Mutations in a nanobody designed against a ProQ/FinO domain protein

The target is a ProQ/FinO domain-containing protein from Enterobacteriaceae.

Target sequence: MGRKTRSNRYKKIIQALSDRYPAAFSLTPYKVLPLHDGIYDEIFHDLGRIPPEYKKRIAFAVWWHRNRTSYLRAIAFGEHYRNLAGNRLERPSVESMRQARDELIRRGEWSKRMEKLHKVNTGRKNAANR

Starting nanobody, numbered sequentially rather than by an antibody scheme: QVQLQESGGGLVQPGGSLRLSCAASGFTFSEQPMSWVRQAPGEGREWVSSIGFRGSSTYYDDSVKGRFTIARDNVKNTLYLLMDSLKSDDTAVYYCTTGLILGGGFIDFGVWGQGTQVTVSS

Predicted starting complex, target first:
Amino acid sequence: MGRKTRSNRYKKIIQALSDRYPAAFSLTPYKVLPLHDGIYDEIFHDLGRIPPEYKKRIAFAVWWHRNRTSYLRAIAFGEHYRNLAGNRLERPSVESMRQARDELIRRGEWSKRMEKLHKVNTGRKNAANR
Amino acid sequence: QVQLQESGGGLVQPGGSLRLSCAASGFTFSEQPMSWVRQAPGEGREWVSSIGFRGSSTYYDDSVKGRFTIARDNVKNTLYLLMDSLKSDDTAVYYCTTGLILGGGFIDFGVWGQGTQVTVSS
Repeated sequence: MGRKTRSNRYKKIIQALSDRYPAAFSLTPYKVLPLHDGIYDEIFHDLGRIPPEYKKRIAFAVWWHRNRTSYLRAIAFGEHYRNLAGNRLERPSVESMRQARDELIRRGEWSKRMEKLHKVNTGRKNAANR
Repeated sequence: QVQLQESGGGLVQPGGSLRLSCAASGFTFSEQPMSWVRQAPGEGREWVSSIGFRGSSTYYDDSVKGRFTIARDNVKNTLYLLMDSLKSDDTAVYYCTTGLILGGGFIDFGVWGQGTQVTVSS
């Protein structure tokens, strides 16, 4: 299956997740939020029993979503992690923010404007995070 | 492109210890759960351990629980498996992967390292 066809399938699944969990998921780039570590367990606990092949497809879609440029931007700018209910948890570590920046640079998706904002947000994180 | 490269395997006597490392690149390592999987000669792949990206959630197959410790260093983009009290049954090629364990099943996302051989023999 081609890359474009897999991407479209993942987008349909993320759209379905955003319809069910609008506080945690969005396909709209500027609305994309970081997801906490336990998000997979929360999704499958809430969905209950589903066929194993659908469970795999959902897990792949979420893995794909966490690799999207828009997701990495949210990390790089220090947006709070969300649980499935949309509660604000901790911010990404400074290391996570830098790694997301570095990956966005590698992708050609980083600008001077983003660099200025990133420096401000990492400075605020360092001052606030103890 | 995602790249994973394991190292630290070797020959060790029963009861011995090894530390495996996995260098990761091509993705934001600090935002993904990571796993170790092993494969003995003539056998299928067996999930060993998984870790969440904050390091707060760790999971182990019953056969290694209490003997192996999974860890990660999100600054160095490195995943570790600290193996103590090694047994002959632990002999396998060990792979790091972006797959994860959910509800009693391992989900393989298709990104694997080359593997590192661990041999436990008397």

Every structure here, and every gain, loss or tie in binding, is a computational estimate and not a measurement.

The first mutant is G105→I, in the binder's CDR3, where the glycine makes no steady contact with the target. Is the predicted binding tighter or looser? Tighter, and by a lot. The isoleucine rests against P52 in a target helix, probably burying a nonpolar surface that glycine has no side chain to reach. This mutant becomes the running best.

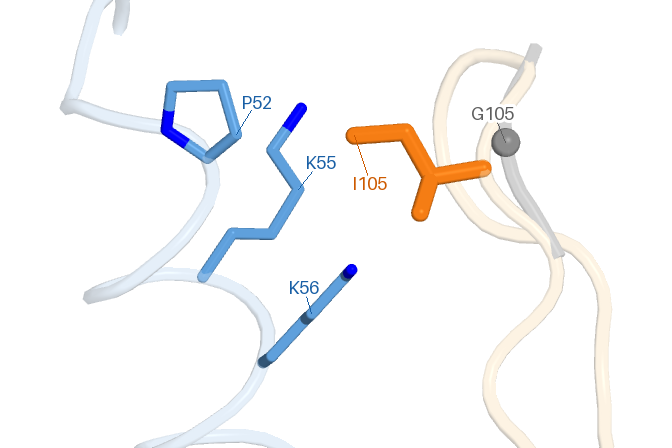
G105→I, with the old residue in gray, the new one in orange, and target residues P52, K55 and K56 in blue. The close-ups each come from a single predicted structure, whose polar contacts are dashed; only those that persist from model to model count as bonds in the text.

In CDR2, the binder's F53 lies against target residues H36, D37, R66 and Y81, and its backbone hydrogen-bonds to D37. If the F53→M mutant were made, would it lose grip? Yes, its predicted grip would loosen sharply. No reliable bound structure emerges. Methionine is also hydrophobic, so the site seems to need the shape of a ring as well.

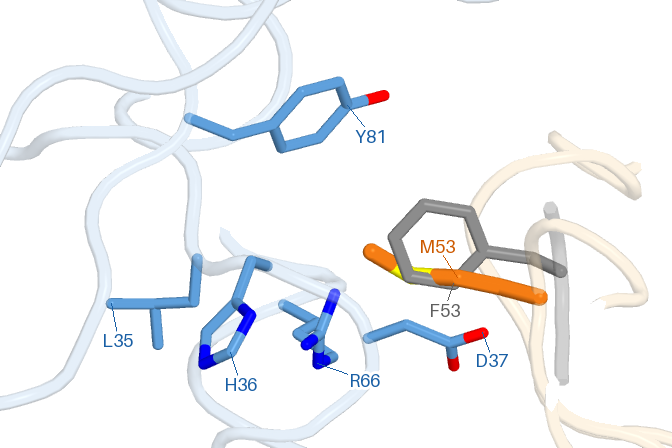
F53→M beside target residues H36, D37, R66 and Y81.

Suppose someone swapped in F53→R, replacing that same ring beside the target's acidic D37. Would that be an upgrade? No, a large predicted downgrade. Again the binder cannot be placed with confidence. Arginine might pair with D37, but it would also bring a positive charge near the target's R66 and give up the aromatic packing.

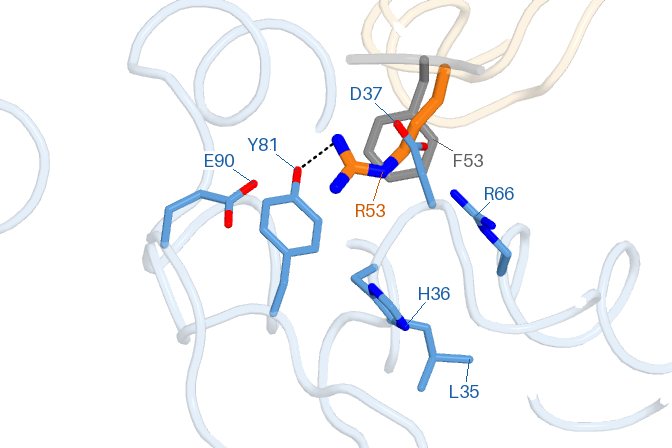
F53→R with the target's H36, D37, R66, Y81 and E90.

The binder's S30, in CDR1, hydrogen-bonds to the target's S96 and Q99. True or false: with S30→A, the binder no longer binds as well as the running best. False; it is predicted to bind better. Alanine nestles against S96, and its backbone bonds to both target residues. The hydroxyl appears dispensable when a small side chain lets the backbone sit close to this helix. A30 is carried forward with I105.

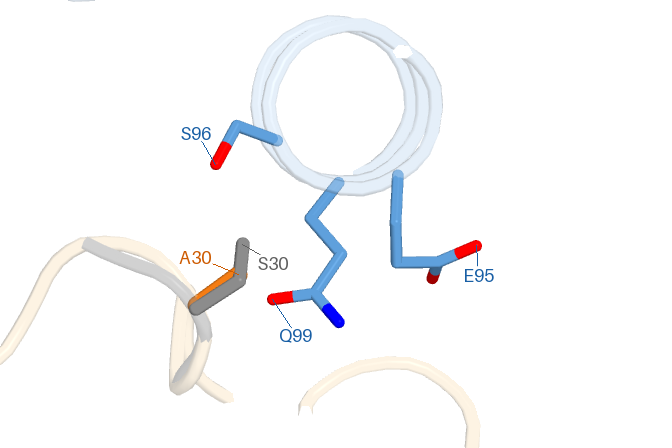
S30→A next to target residues E95, S96 and Q99.

The binder's F109, in CDR3, meets a hydrophobic patch formed by the target's Y40, A59, F60 and W63. What is the expected outcome of F109→I relative to the running best? Likely impaired. Isoleucine keeps F60 and W63 but misses Y40 and A59, and elsewhere the binder's E31 loses its salt bridge to target R66. The smaller, branched side chain probably covers too little of the patch.

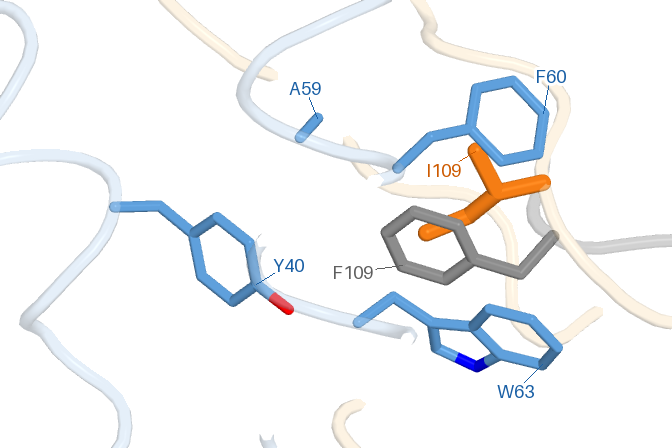
F109→I facing the target's Y40, A59, F60 and W63.

E31, in the binder's CDR1, holds target R66 through that salt bridge and a backbone hydrogen bond. It also touches the target's I75 and hydrogen-bonds to its Y81 and S96. Is the E31→R mutant a weaker or stronger partner? Much weaker, the prediction says, with no dependable bound arrangement. Reversing the charge presumably turns attraction to R66 into repulsion and upsets the surrounding hydrogen bonds.

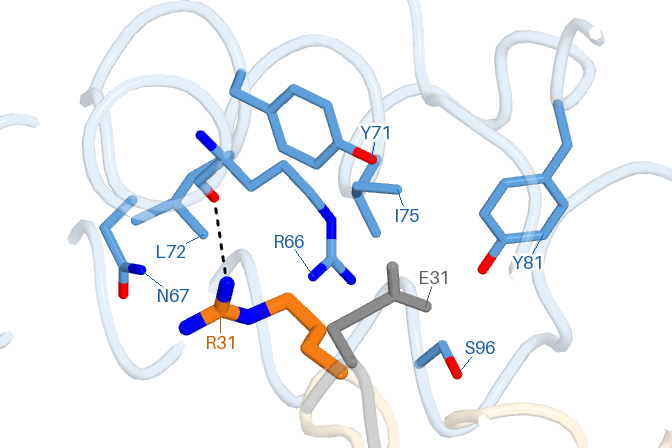
E31→R among target residues R66, I75, Y81 and S96.

The binder's A30 sits against target S96, with its backbone bonded to S96 and Q99. Tighter or looser binding after A30→N? Looser, as modelled. Asparagine bonds to both residues too, but the neighboring binder residue E31 loses its contacts with S96 and its backbone bond to target R66. The extra bulk may nudge that glutamate out of place.

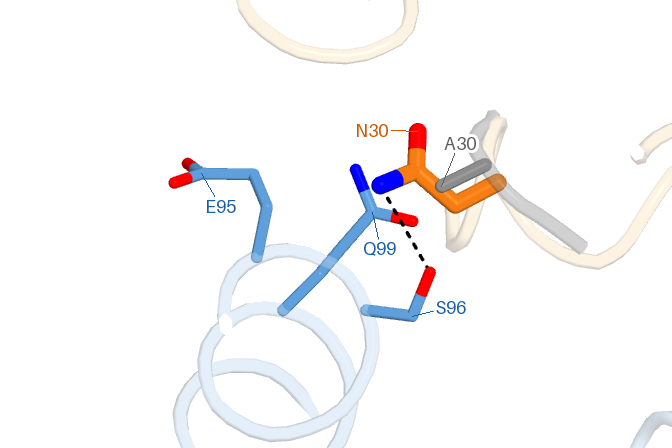
A30→N alongside the target's E95, S96 and Q99.

In CDR2, the binder's R54 forms a salt bridge with target E90 and lies against target D37, to which its backbone bonds. Would an R54→Y mutant lose grip? Yes, its computed grip would loosen. Tyrosine keeps the backbone bond and spreads onto the target's H36, Y81 and L89, but the salt bridge goes. So do the links from binder A30, F53 and Y59 to target S96, H36 and D41, respectively. A rigid ring may fit awkwardly here despite touching more of the target.

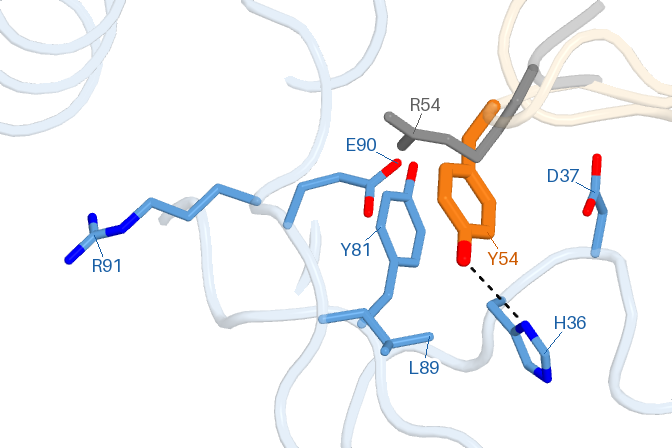
R54→Y with target residues H36, D37, Y81, L89 and E90.

The binder's T28, in CDR1, leans on the target's Q99 and E103. Suppose someone swapped in T28→S, removing a methyl group. Would that be an upgrade? No, a steep predicted downgrade. Serine only grazes the target's L72, Q99 and A100, and binder A30 loses its backbone bond to target S96. The methyl probably helps seat CDR1 on this helix, though the contacts hardly explain so large a drop.

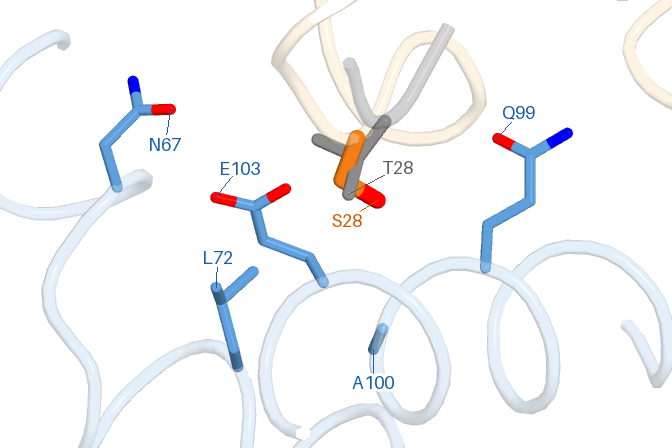
T28→S near the target's L72, Q99, A100 and E103.

F109→P takes away the binder ring that spans the target's Y40, A59, F60 and W63. True or false: this mutant binds less well than the running best. True, far less well by prediction, and its position on the target is uncertain. Proline has little reach and constrains the backbone, so it may both uncover the patch and distort CDR3.

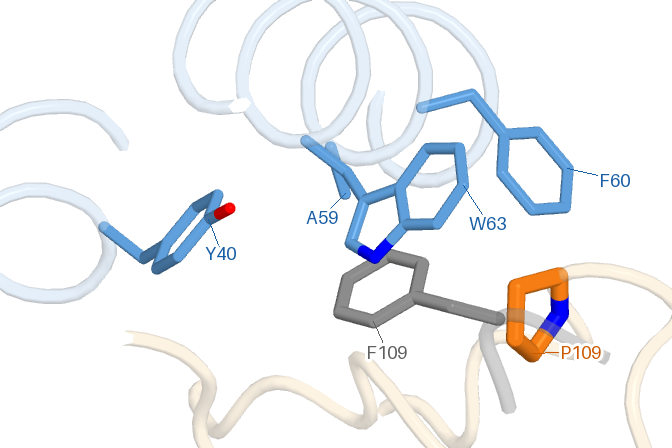
F109→P and target residues Y40, A59, F60 and W63.

F109→Q puts an amide in place of the ring on that same patch. What outcome is expected relative to the running best? Likely impaired, and severely. Glutamine touches only target F60, while binder E31 loses its salt bridge and binder T28 parts from target E103. Those distant losses also occur with isoleucine, so the greater damage probably comes from setting a polar group against a hydrophobic surface.

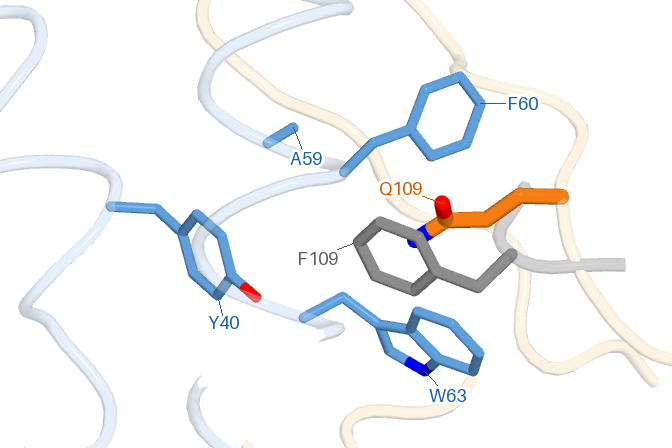
F109→Q opposite the target's Y40, A59, F60 and W63.

The binder's G55, in CDR2, just brushes target D37. Is the G55→N mutant a weaker or stronger partner? Apparently neither, going by the prediction, so glycine stays. Asparagine also hardly reaches D37, while binder R54 gains a salt bridge to it and contacts with target H36 and Y81. Binder residues A30, F53 and Y59 lose the same links as with R54→Y, suggesting that these are either minor or offset here.

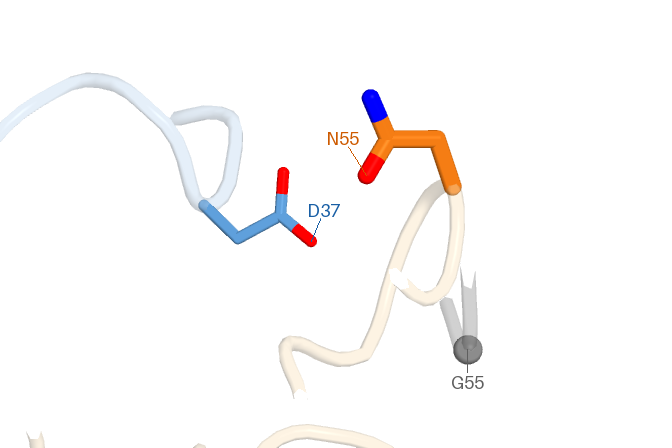
G55→N near target D37, with the old binder laid onto the new pose.

R54→G removes the binder side chain that lies along target D37 and pairs with target E90. Tighter or looser binding? Neither, really, as computed, and the running best keeps its arginine. Glycine retains only the backbone bond to D37. The salt bridge therefore seems to add little, and tyrosine's penalty more likely comes from adding a ring than from losing a charge.

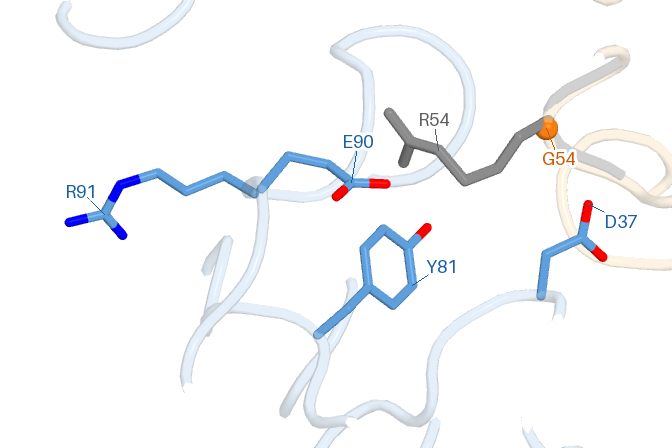
R54→G beside target residues D37, Y81, E90 and R91.

F53→D puts an acid where the binder's ring meets the target's H36, D37, R66 and Y81. Would this mutant lose grip? Yes, its modelled grip would loosen greatly. Aspartate forms a salt bridge with R66, but it gives up H36 and Y81 and sits near the negative charge of D37. With opposite charges flanking it, this site appears to suit neither an acid nor a base.

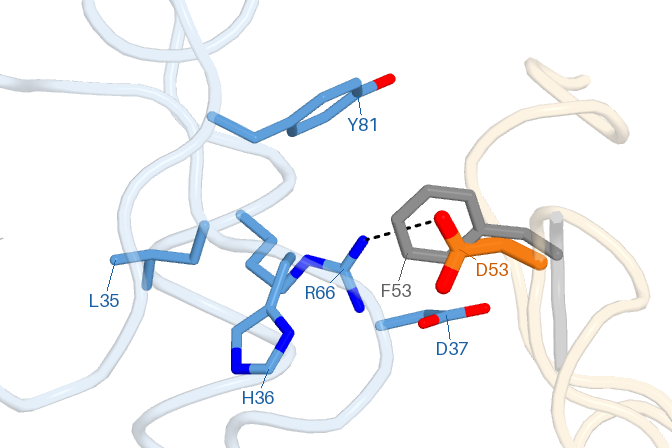
F53→D amid the target's H36, D37, R66 and Y81.

Suppose someone swapped in F109→S, leaving a small polar side chain where the binder covers the target's Y40, A59, F60 and W63. Would that be an upgrade? No, a major downgrade in predicted binding. There is no trustworthy complex from which to read contacts, but serine is presumably too short and too polar for the patch.

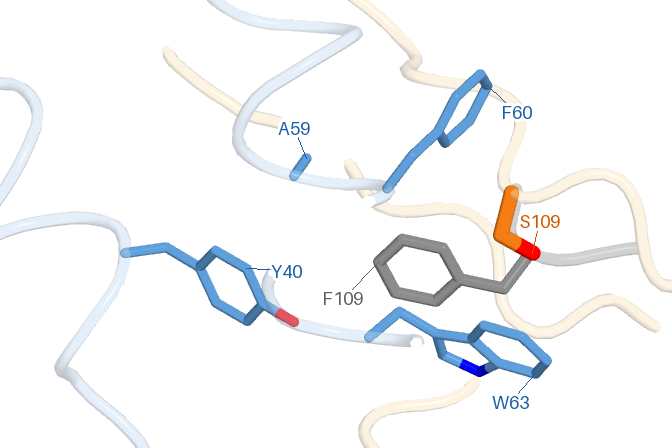
F109→S with target residues Y40, A59, F60 and W63.

The binder's I107, in CDR3, rests on the target's K56 and A59. True or false: with I107→L, the binder falls short of the running best. True, it is expected to bind less well. Leucine keeps K56 but loses A59, although binder L102 picks up target K55. The two side chains are isomers, so the position of the branch probably decides the fit against this helix.

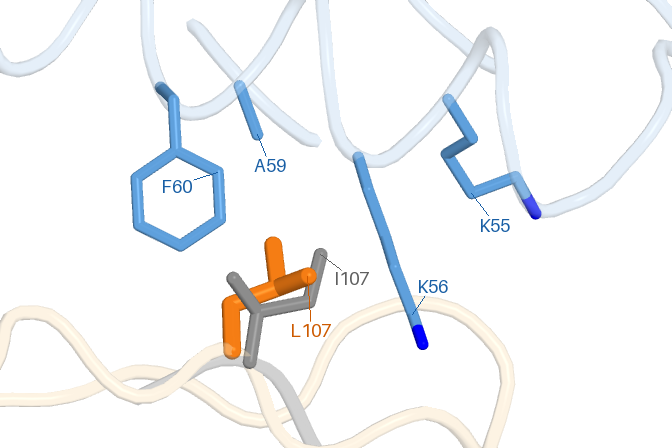
I107→L alongside the target's K55, K56, A59 and F60.

In CDR1, the binder's Q32 hydrogen-bonds to target W63. What is the expected outcome of Q32→L relative to the running best? Likely impaired. Leucine's side chain cannot form that bond and makes only glancing contact with W63, so it seems to surrender a polar interaction without gaining useful packing.

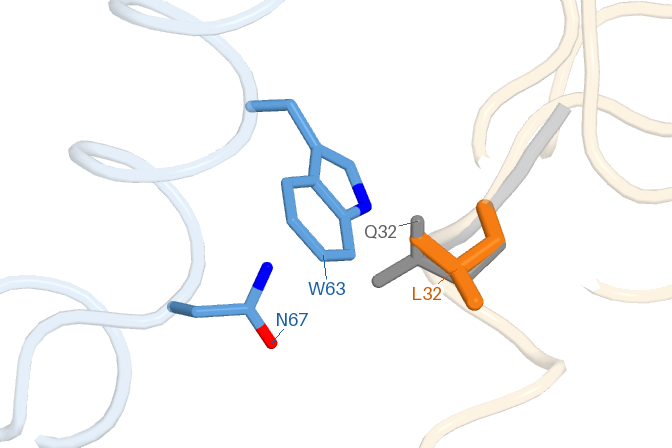
Q32→L next to target residues W63 and N67.

F53→W enlarges the binder ring lying among the target's H36, D37, R66 and Y81. Is this mutant a weaker or stronger partner? Stronger, the prediction suggests. Tryptophan keeps those neighbors, reaches target Y40 and hydrogen-bonds to the backbone of target L35. Elsewhere, binder Q32 bonds to target N67 and binder R54 gains a salt bridge to D37, while binder F109 loses target Y40 and A59. The indole probably suits the site by offering a broader aromatic face and a hydrogen-bond donor without a charge. The mutation is kept.

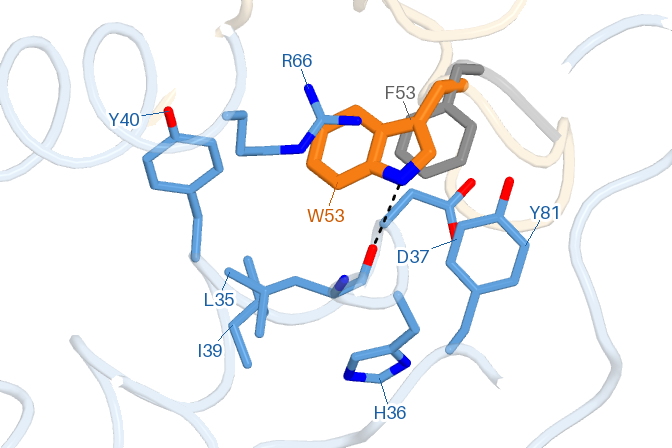
F53→W among the target's L35, H36, D37, Y40, R66 and Y81.

The best design overall is G105→I/S30→A/F53→W, which is predicted to bind far better than the start.

Its sequence: QVQLQESGGGLVQPGGSLRLSCAASGFTFAEQPMSWVRQAPGEGREWVSSIGWRGSSTYYDDSVKGRFTIARDNVKNTLYLLMDSLKSDDTAVYYCTTGLILGGIFIDFGVWGQGTQVTVSS

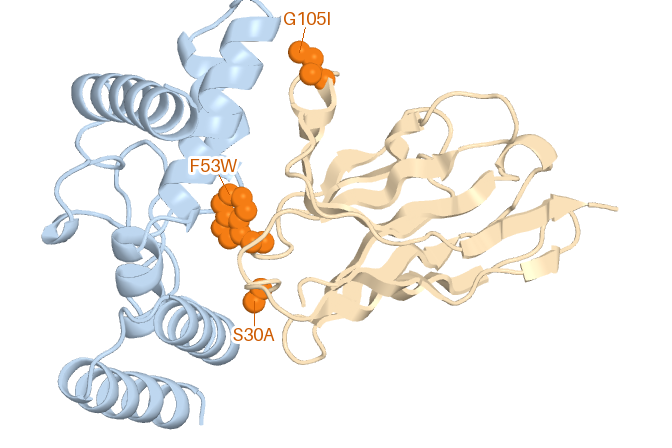
The whole final complex, with the target in pale blue, the binder in pale orange, and the changed side chains A30, W53 and I105 as orange spheres.

So what does this target want from a binder? In CDR1, the predictions favor threonine at 28 against the target's Q99 and E103, a small alanine at 30 beside its S96, glutamate at 31 to pair with its R66, and a hydrogen-bonding glutamine at 32. In CDR2, they favor an uncharged aromatic at 53, with tryptophan ahead of phenylalanine. The binder backbone from 54 to 56 bonds to target D37, and the side chains at 54 and 55 seem to contribute little. In CDR3, they favor hydrophobic cover for the target's helices: isoleucine at 105 near its P52, isoleucine at 107 over its K56 and A59, and phenylalanine at 109 against its F60 and W63. The binder's L100 and L102 also lie against target Y40, though neither is varied here.

The predictions argue against reversing the charge at binder position 31, giving up the aromatic ring at 53 or 109, enlarging 30 to asparagine, or placing leucine at 32 or tyrosine at 54. They also counsel care with swaps that look harmless, since both T28→S and I107→L cost predicted binding.